# Fitting a minibinder to a phage Holliday junction resolvase

How does a small protein grip a helix on which an exposed tryptophan sits among charged side chains? It must cover the greasy ring while leaving the charges access to water or to suitable partners. That is the problem posed by this site on a phage Holliday junction resolvase from Bacillales incertae sedis.

Target sequence: MKTFAGTIRFFVEGVPVPKARPRVVRRPNGSAYAYTPKRTREWEELIAWVARQKIEKPFEGPVRMELTFFLPRPKNGKSPFPVHRFDADNLGKSAIDALNGVAVVDDGQIVELIIRKRYGDPAGVKIEIEAL

Starting binder, 94 residues: SELEKFRKKLKRLAKLLEKVDPESAKIIKKILKDEELLKSFFKLVLRYAKRAGYNEFTAIADLFAEFKKSGGSKFNVSKDEQKAFKALLKKAKQ

Co-folded model of the target and the binder:
Amino acid sequence: MKTFAGTIRFFVEGVPVPKARPRVVRRPNGSAYAYTPKRTREWEELIAWVARQKIEKPFEGPVRMELTFFLPRPKNGKSPFPVHRFDADNLGKSAIDALNGVAVVDDGQIVELIIRKRYGDPAGVKIEIEAL
Amino acid sequence: SELEKFRKKLKRLAKLLEKVDPESAKIIKKILKDEELLKSFFKLVLRYAKRAGYNEFTAIADLFAEFKKSGGSKFNVSKDEQKAFKALLKKAKQ
Repeated sequence: MKTFAGTIRFFVEGVPVPKARPRVVRRPNGSAYAYTPKRTREWEELIAWVARQKIEKPFEGPVRMELTFFLPRPKNGKSPFPVHRFDADNLGKSAIDALNGVAVVDDGQIVELIIRKRYGDPAGVKIEIEAL
Repeated sequence: SELEKFRKKLKRLAKLLEKVDPESAKIIKKILKDEELLKSFFKLVLRYAKRAGYNEFTAIADLFAEFKKSGGSKFNVSKDEQKAFKALLKKAKQ
């Protein structure tokens, strides 16, 4: 059921952080839990925060998603593209995990995915989601 | 001590939001300056988080999302929780 969704576009300012593998941490009582590093968690929380402010209801059908990551240019960096910084798929995984349950009901709904890395100021991610 | 942990989380959140949501960051800073508002907000967040099955961050995000848009619930915020948050924010803006 879709009453409202077409295409949404928004930007999340912040230095993008790629998905890191969760760590398994044991509690003193012997139980275990997965632990996401602080930098990844904060970046995902920021994406989720902005998405919750922009999106009333998750998309429920198939979507095309475009993610453009703007990374800070290093001092004296002259390359036109950030080829030596973070893998695009790991950047995408972090953003998609943050949007899961917020922008989409389940990330399996993403049937077309485009991920771009660029230098940009301000650093951040441009997120576009289109119902198909 | 639970209130102090919550205070620290709110301070971190306000800093995190300074660039992406300066209006919400400003409101959070006002809540942090008024001990009665902080206690009321803490109770509201805990009640909503428990009822909805969310962590505190998600509960805070939902409350602010509801405040910024007019009308009904977006995700899981009940009418009573909306009223409580709106009353808290009115007091924070005085």

All structures and binding outcomes here are computed predictions, not measurements.

At the start, binder helices 1 and 4 surround the target's Trp49. Helix 1 also reaches the target's Glu42 and Leu46, and helix 4 its Glu45, Arg52 and Gln53. Each candidate makes replacements in the best binder so far, called the parent, and is compared with it.

## R12W and K69E

Problem: What happens with tryptophan at position 12 in helix 1 and a reversed charge at loop position 69?

Solution: The calculation strongly disfavors the pair. Binder Arg12 forms a salt bridge with target Glu42, whereas Trp12 hydrogen-bonds to it and lies against it and Glu45. Position 69 loses its faint contact with the target. Both replacements remove positive charge near target glutamates, which may hurt, but neither is tested alone.

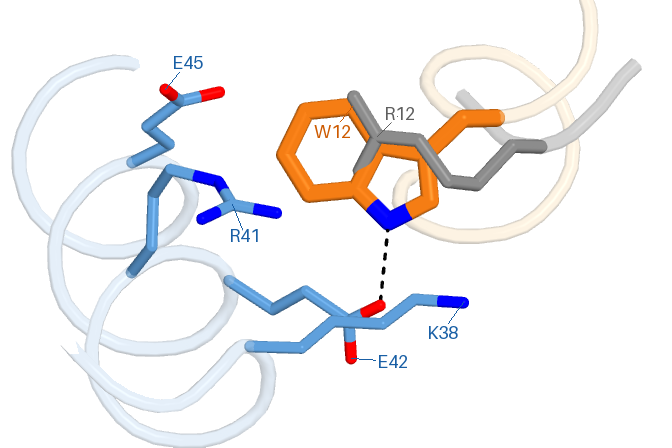
R12W beside target Lys38, Arg41, Glu42 and Glu45, with the old side chain gray, the new one orange and target residues blue. Each close-up shows one of several predicted models, with close polar atoms joined by dashes; some don't hold up in repeat predictions, and the text doesn't count them.

## L13F and D62Y

Problem: How do aromatic rings fare at position 13 in helix 1 and 62 in helix 4?

Solution: The calculation is indifferent, so the parent stays. Phe13 loses the leucine's contact with target Trp49. Tyr62 trades the aspartate's salt bridge with target Arg52 for packing, while binder Thr58 and Ala61 also engage that arginine. Gains may offset losses.

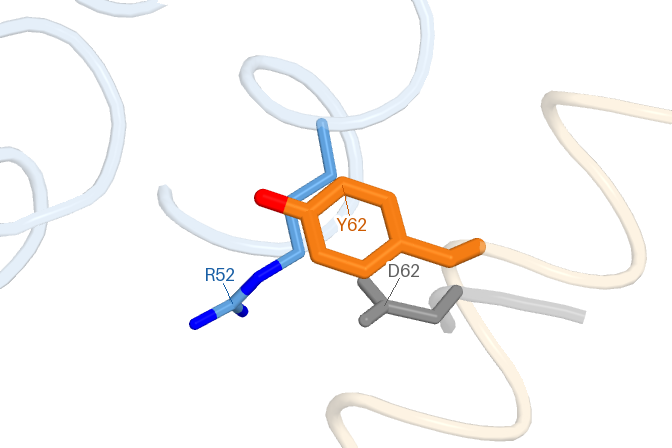
D62Y beside target Arg52.

## T58I and F75Y

Problem: What if position 58 in helix 4 loses a hydroxyl and loop position 75 gains one?

Solution: This candidate is favored by the calculation and becomes the parent. Phe75 rests on target Arg52; Tyr75 hydrogen-bonds to the backbone of Arg52 and Gln53 and packs against Glu56. Ile58 only grazes target Arg52 and Val102. Binder Tyr54 gains a hydrogen bond to Arg52, though the Arg12 bridge to target Glu42 goes. Tyrosine's ability to both pack and hydrogen-bond is a plausible benefit, but the replacements share the credit.

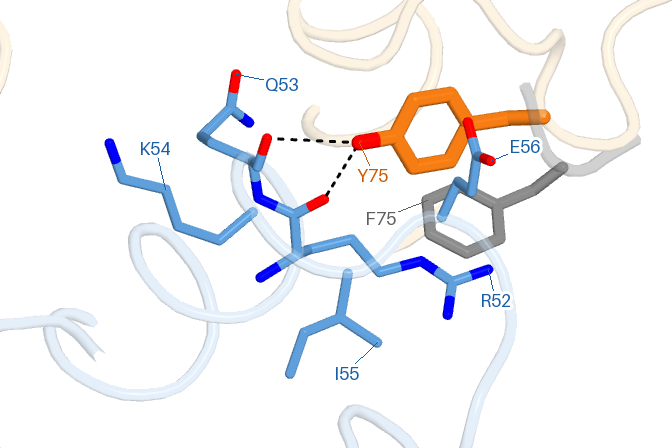
F75Y near target Arg52, Gln53, Lys54, Ile55 and Glu56, with the old binder overlaid on the new pose.

## V20L and K74R

Problem: What do larger side chains do at position 20 in helix 1 and loop position 74?

Solution: They are neither favored nor disfavored. Leu20 keeps the valine's contact with target Glu13 but swaps Leu46 for Val50. Where Lys74 brushes target Glu56, Arg74 hydrogen-bonds to the backbone of Arg52 and Ile55. Binder Tyr75 loses its bond to Gln53, so the new bonds may simply compensate.

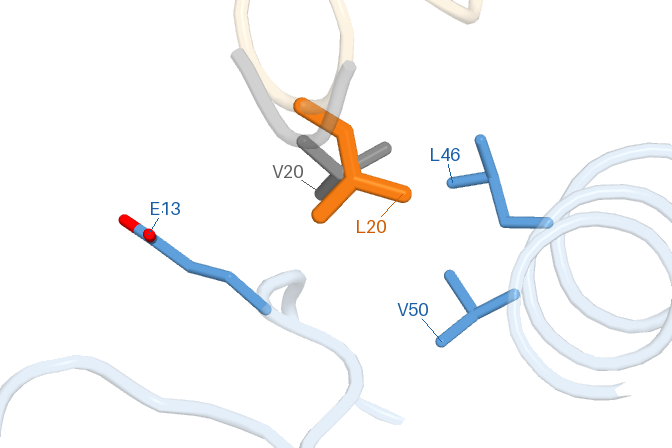
V20L beside target Glu13, Leu46 and Val50.

## G71L

Problem: Does it matter if a flexible loop glycine becomes leucine?

Solution: The calculation shows no real preference. Neither residue holds on to the target. Nearby, binder Tyr75 loses its hydrogen bonds to the target backbone while Lys74 and Ala65 gain some, suggesting that this region has alternative ways to attach.

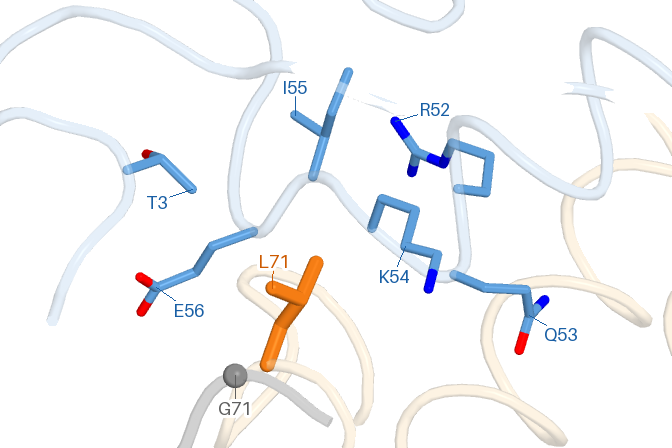
G71L with target Thr3, Arg52, Gln53, Lys54, Ile55 and Glu56.

## F57W

Problem: How does a bigger ring fare at position 57 in helix 4?

Solution: It comes out level with the parent. Phe57 lies against target Glu45, Ala48 and Trp49, while Trp57 keeps only Glu45. The extra bulk is tolerated without reaching more of the target.

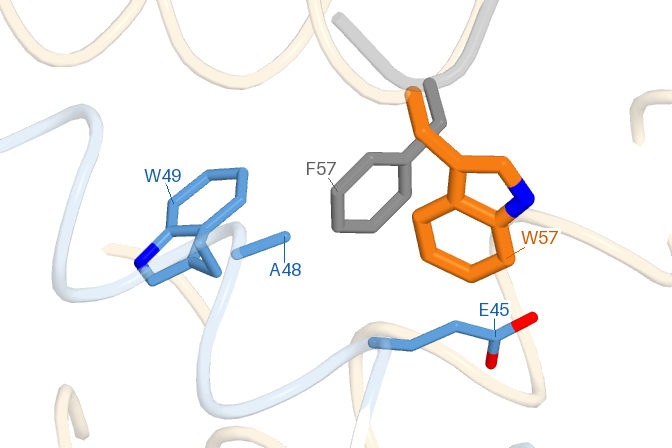
F57W beside target Glu45, Ala48 and Trp49.

## L16V

Problem: What follows from shortening the leucine at position 16 in helix 1?

Solution: Valine is favored by the calculation and is carried forward. It keeps the leucine's contacts with target Glu42 and Leu46 but releases Glu45. Binder Arg12 now packs along both glutamates, although Lys15 approaches the like-charged target Lys38. The smaller side chain may leave its neighbors room to settle.

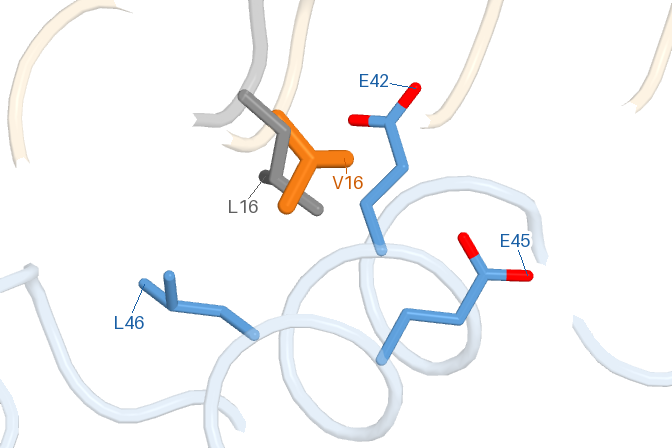
L16V beside target Glu42, Glu45 and Leu46.

## I28L

Problem: Does moving a side-chain branch in helix 2 make a difference?

Solution: The calculation rates the two alike. Neither isoleucine nor leucine steadily touches the target here. Binder Tyr54 loses its hydrogen bond to target Arg52 at no evident cost.

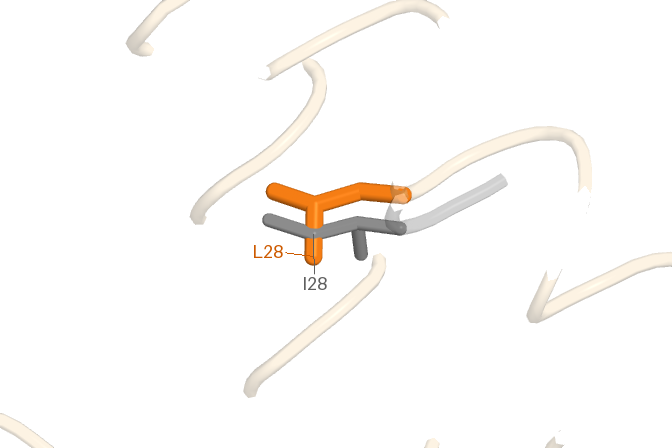
I28L, with no target residue near enough to draw.

## L17F

Problem: What does phenylalanine do at position 17 in helix 1?

Solution: It is heavily disfavored by the calculation. Like leucine, it packs against target Trp49, but binder Leu13 loses that ring, Arg12 stops packing on target Glu45, and Lys15 loses its salt bridge to target Glu42. The rigid ring probably crowds helix 1 out of position.

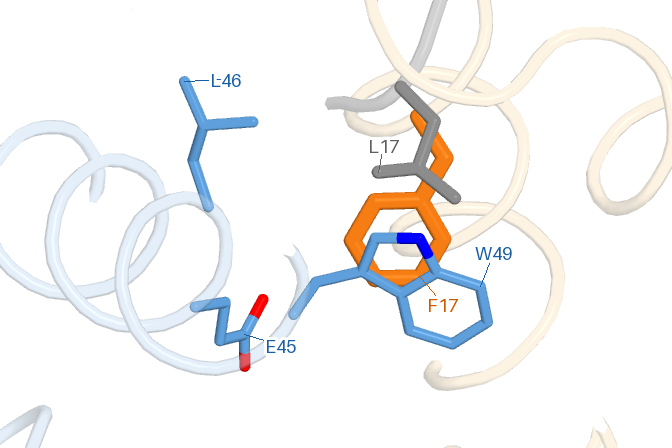
L17F beside target Glu45, Leu46 and Trp49.

## F57H and K74V

Problem: What about histidine at position 57 with valine at loop position 74?

Solution: The calculation disfavors them by a wide margin. His57 packs on target Glu45 and hydrogen-bonds to its backbone, but leaves Ala48 and Trp49. Val74 gives up the lysine's packing on target Glu56, and binder Tyr75 loses its bonds to the target backbone. Since Trp57 sheds the same contacts harmlessly, polarity at 57 or the disturbed loop seems a likelier cause.

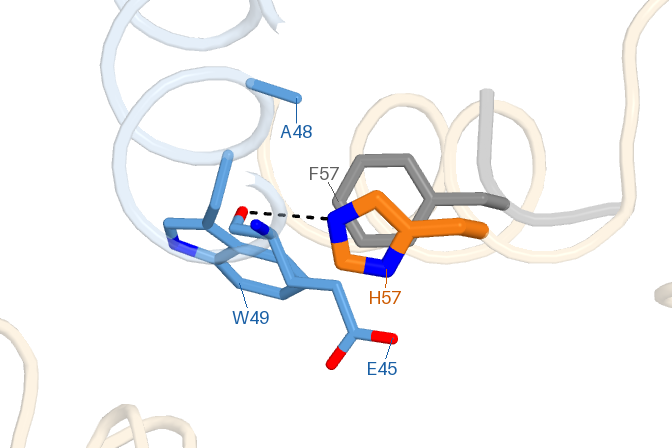
F57H beside target Glu45, Ala48 and Trp49.

## K15R and D62K

Problem: What if position 15 in helix 1 keeps its charge while position 62 reverses its own?

Solution: This candidate is sharply disfavored, and the calculation cannot place it reliably on the target. In the parent, Lys15 pairs with target Glu42 and Asp62 with target Arg52. Lys62 would bring like charges together, but there are no dependable new contacts to confirm this.

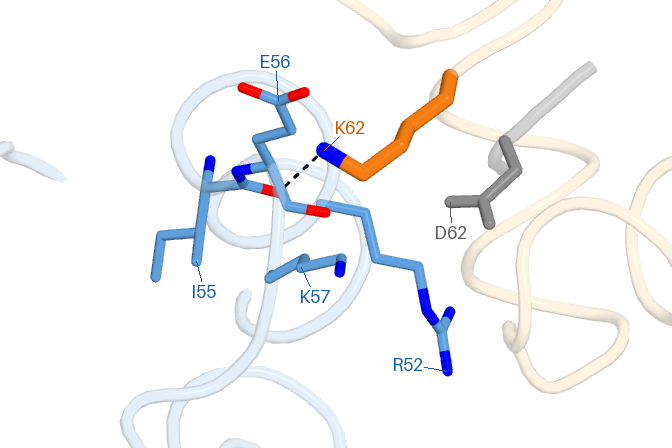
D62K with target Arg52, Ile55, Glu56 and Lys57.

## K15R

Problem: How does arginine at position 15 fare alone?

Solution: The calculation sees little difference. Arg15 preserves the lysine's salt bridge with target Glu42 and is no longer close to Lys38. This points to D62K, alone or in combination, as the previous candidate's trouble.

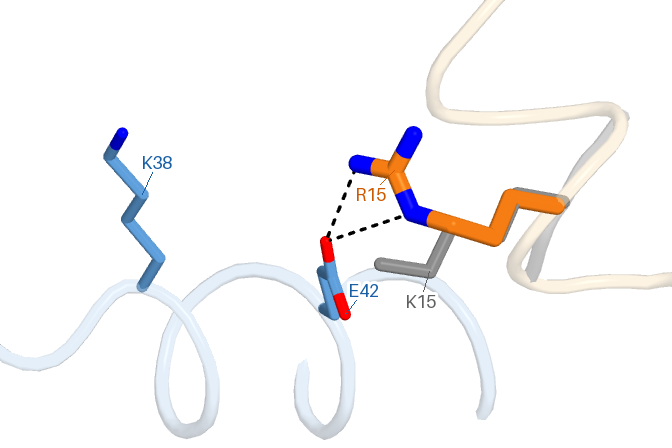
K15R beside target Lys38 and Glu42.

## V16I and F57L

Problem: What happens when position 16 grows by a carbon and position 57 loses its ring?

Solution: Neither candidate nor parent is favored. Ile16 adds target Glu45 to the valine's contacts, while Leu57 keeps Glu45 but leaves Ala48 and Trp49. In this pairing, position 57 need not be aromatic.

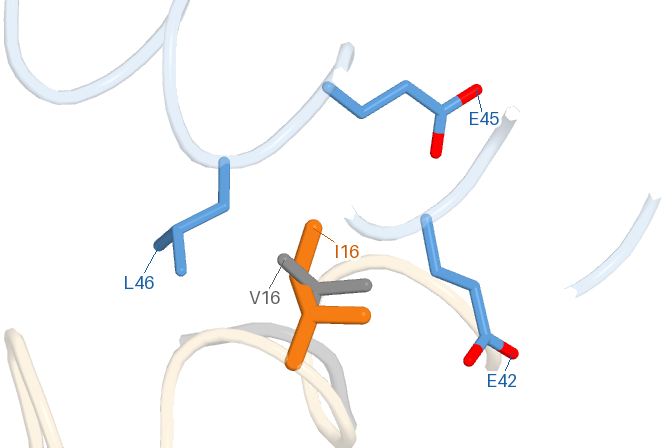
V16I beside target Glu42, Glu45 and Leu46.

## V16F

Problem: How does a ring fare at position 16?

Solution: Phenylalanine is strongly disfavored by the calculation. It touches target Glu45 as well as Glu42 and Leu46, but binder Arg12 stops packing on Glu45 and Lys15 loses its bridge to Glu42. Its bulk seems to displace its neighbors.

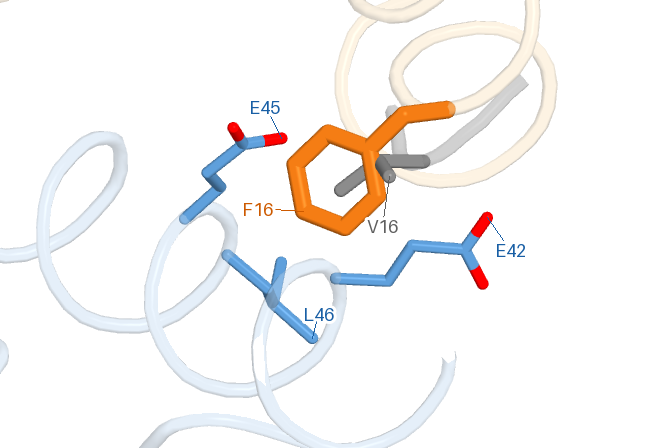
V16F beside target Glu42, Glu45 and Leu46.

## L17V

Problem: What does a shorter side chain do at position 17?

Solution: The calculation is essentially unmoved. Val17 still meets target Trp49, and binder Ser24 joins it there. This position appears to tolerate shrinking better than growing.

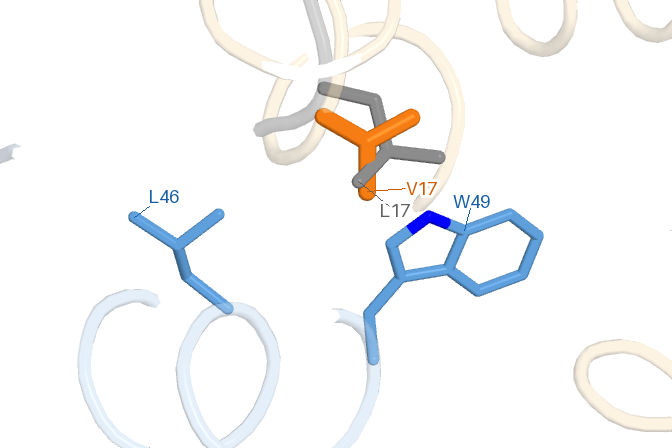
L17V beside target Leu46 and Trp49.

## F57Y and K74N

Problem: What follows from tyrosine at position 57 and asparagine at 74?

Solution: The calculation greatly favors the parent. Tyr57 keeps only target Glu45, and Asn74 merely skims target Glu56. Binder Tyr54 and Tyr75 lose hydrogen bonds to target Arg52 and Gln53, respectively. Again, a more polar residue at 57 accompanies the loss of Lys74, so the causes cannot be separated.

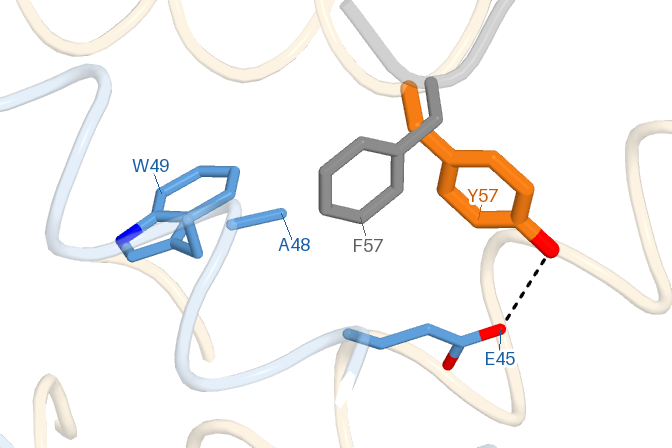
F57Y beside target Glu45, Ala48 and Trp49.

## R12N

Problem: What if position 12 becomes short and neutral?

Solution: The calculation treats it as a tie. Arg12 packs along target Glu42 and Glu45 and forms a salt bridge with the latter; Asn12 makes no lasting contact. Relief from the nearby positive target Arg41 may offset the loss. Losing this charge is therefore unlikely to explain the R12W and K69E result by itself.

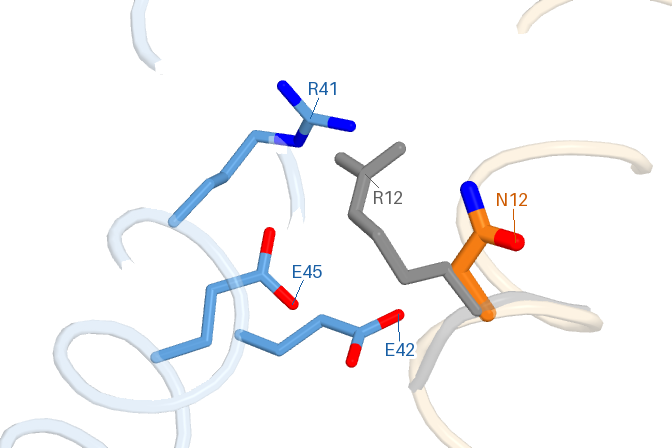
R12N beside target Arg41, Glu42 and Glu45.

## V16L and Y75K

Problem: What happens when leucine returns to position 16 and lysine takes position 75?

Solution: The pair is neither favored nor disfavored. Leu16 regains target Glu45 as binder Arg12 stops packing on the glutamates. Lys75 loses the tyrosine's hydrogen bonds and only brushes target Glu56, while binder Ala65 gains a backbone hydrogen bond to target Gln53. The contacts do not explain why undoing earlier changes costs so little.

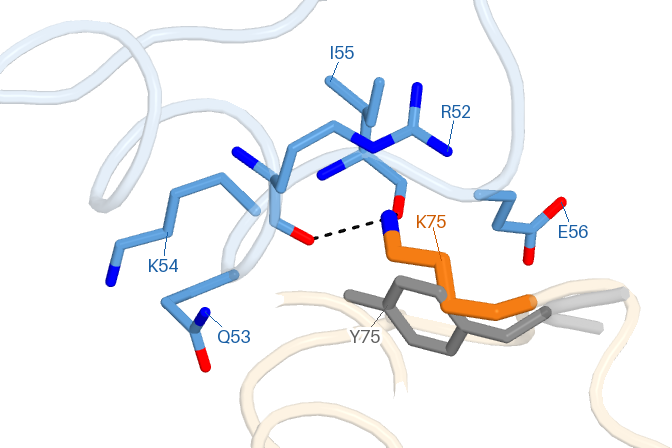
Y75K near target Arg52, Gln53, Lys54, Ile55 and Glu56.

## R12N and A61T

Problem: How does asparagine at 12 fare alongside threonine at position 61 in helix 4?

Solution: Together they are strongly disfavored by the calculation. Asn12 just grazes target Lys38. Thr61 still packs on target Trp49 and Arg52, but the alanine's backbone hydrogen bond to Gln53 is gone, and binder Ile60 leaves Trp49. Since R12N alone is neutral, threonine is the likely cause, perhaps because its branch crowds a close fit.

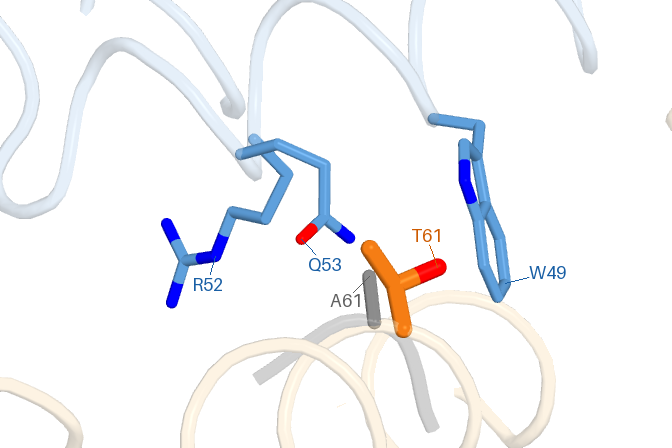
A61T beside target Trp49, Arg52 and Gln53.

## What this target wants

The best design carries L16V, T58I and F75Y. The calculation favors it strongly over the start and predicts its interface with confidence.

Final sequence: SELEKFRKKLKRLAKVLEKVDPESAKIIKKILKDEELLKSFFKLVLRYAKRAGYNEFIAIADLFAEFKKSGGSKYNVSKDEQKAFKALLKKAKQ

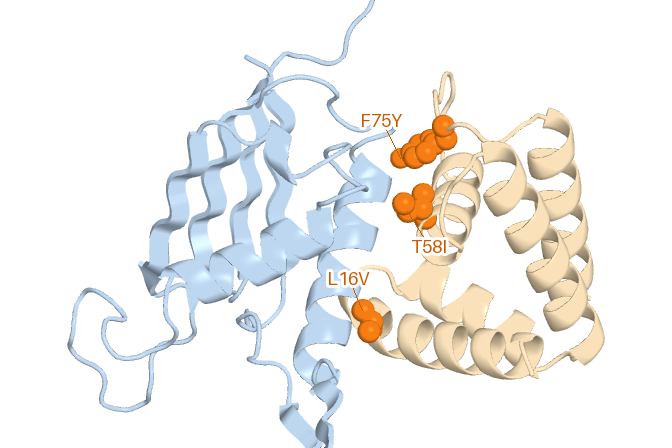
The final complex, with the target pale blue, the binder pale orange and side chains that differ from the start as orange spheres.

The predictions favor a snug, mostly nonpolar cover for target Trp49, supplied by binder Leu13, Leu17, Phe57, Ile60, Ala61 and Phe64, with Asp21 adding a hydrogen bond. They prefer compact side chains at the closest approaches: valine at 16, leucine or valine at 17, and alanine at 61. Position 57 accepts hydrophobic residues of several sizes.

At the edges, they support lysine or arginine at 15 facing target Glu42, aspartate at 62 facing target Arg52, and a long basic residue at 74. Ile58 and Tyr75 are favored as a pair, though neither tyrosine at 75 nor arginine at 12 appears indispensable.

The predictions argue against phenylalanine at 16 or 17 and, less directly, against lysine at 62 and threonine at 61. They also disfavor pairing R12W with K69E, or a polar ring at 57 with the loss of Lys74.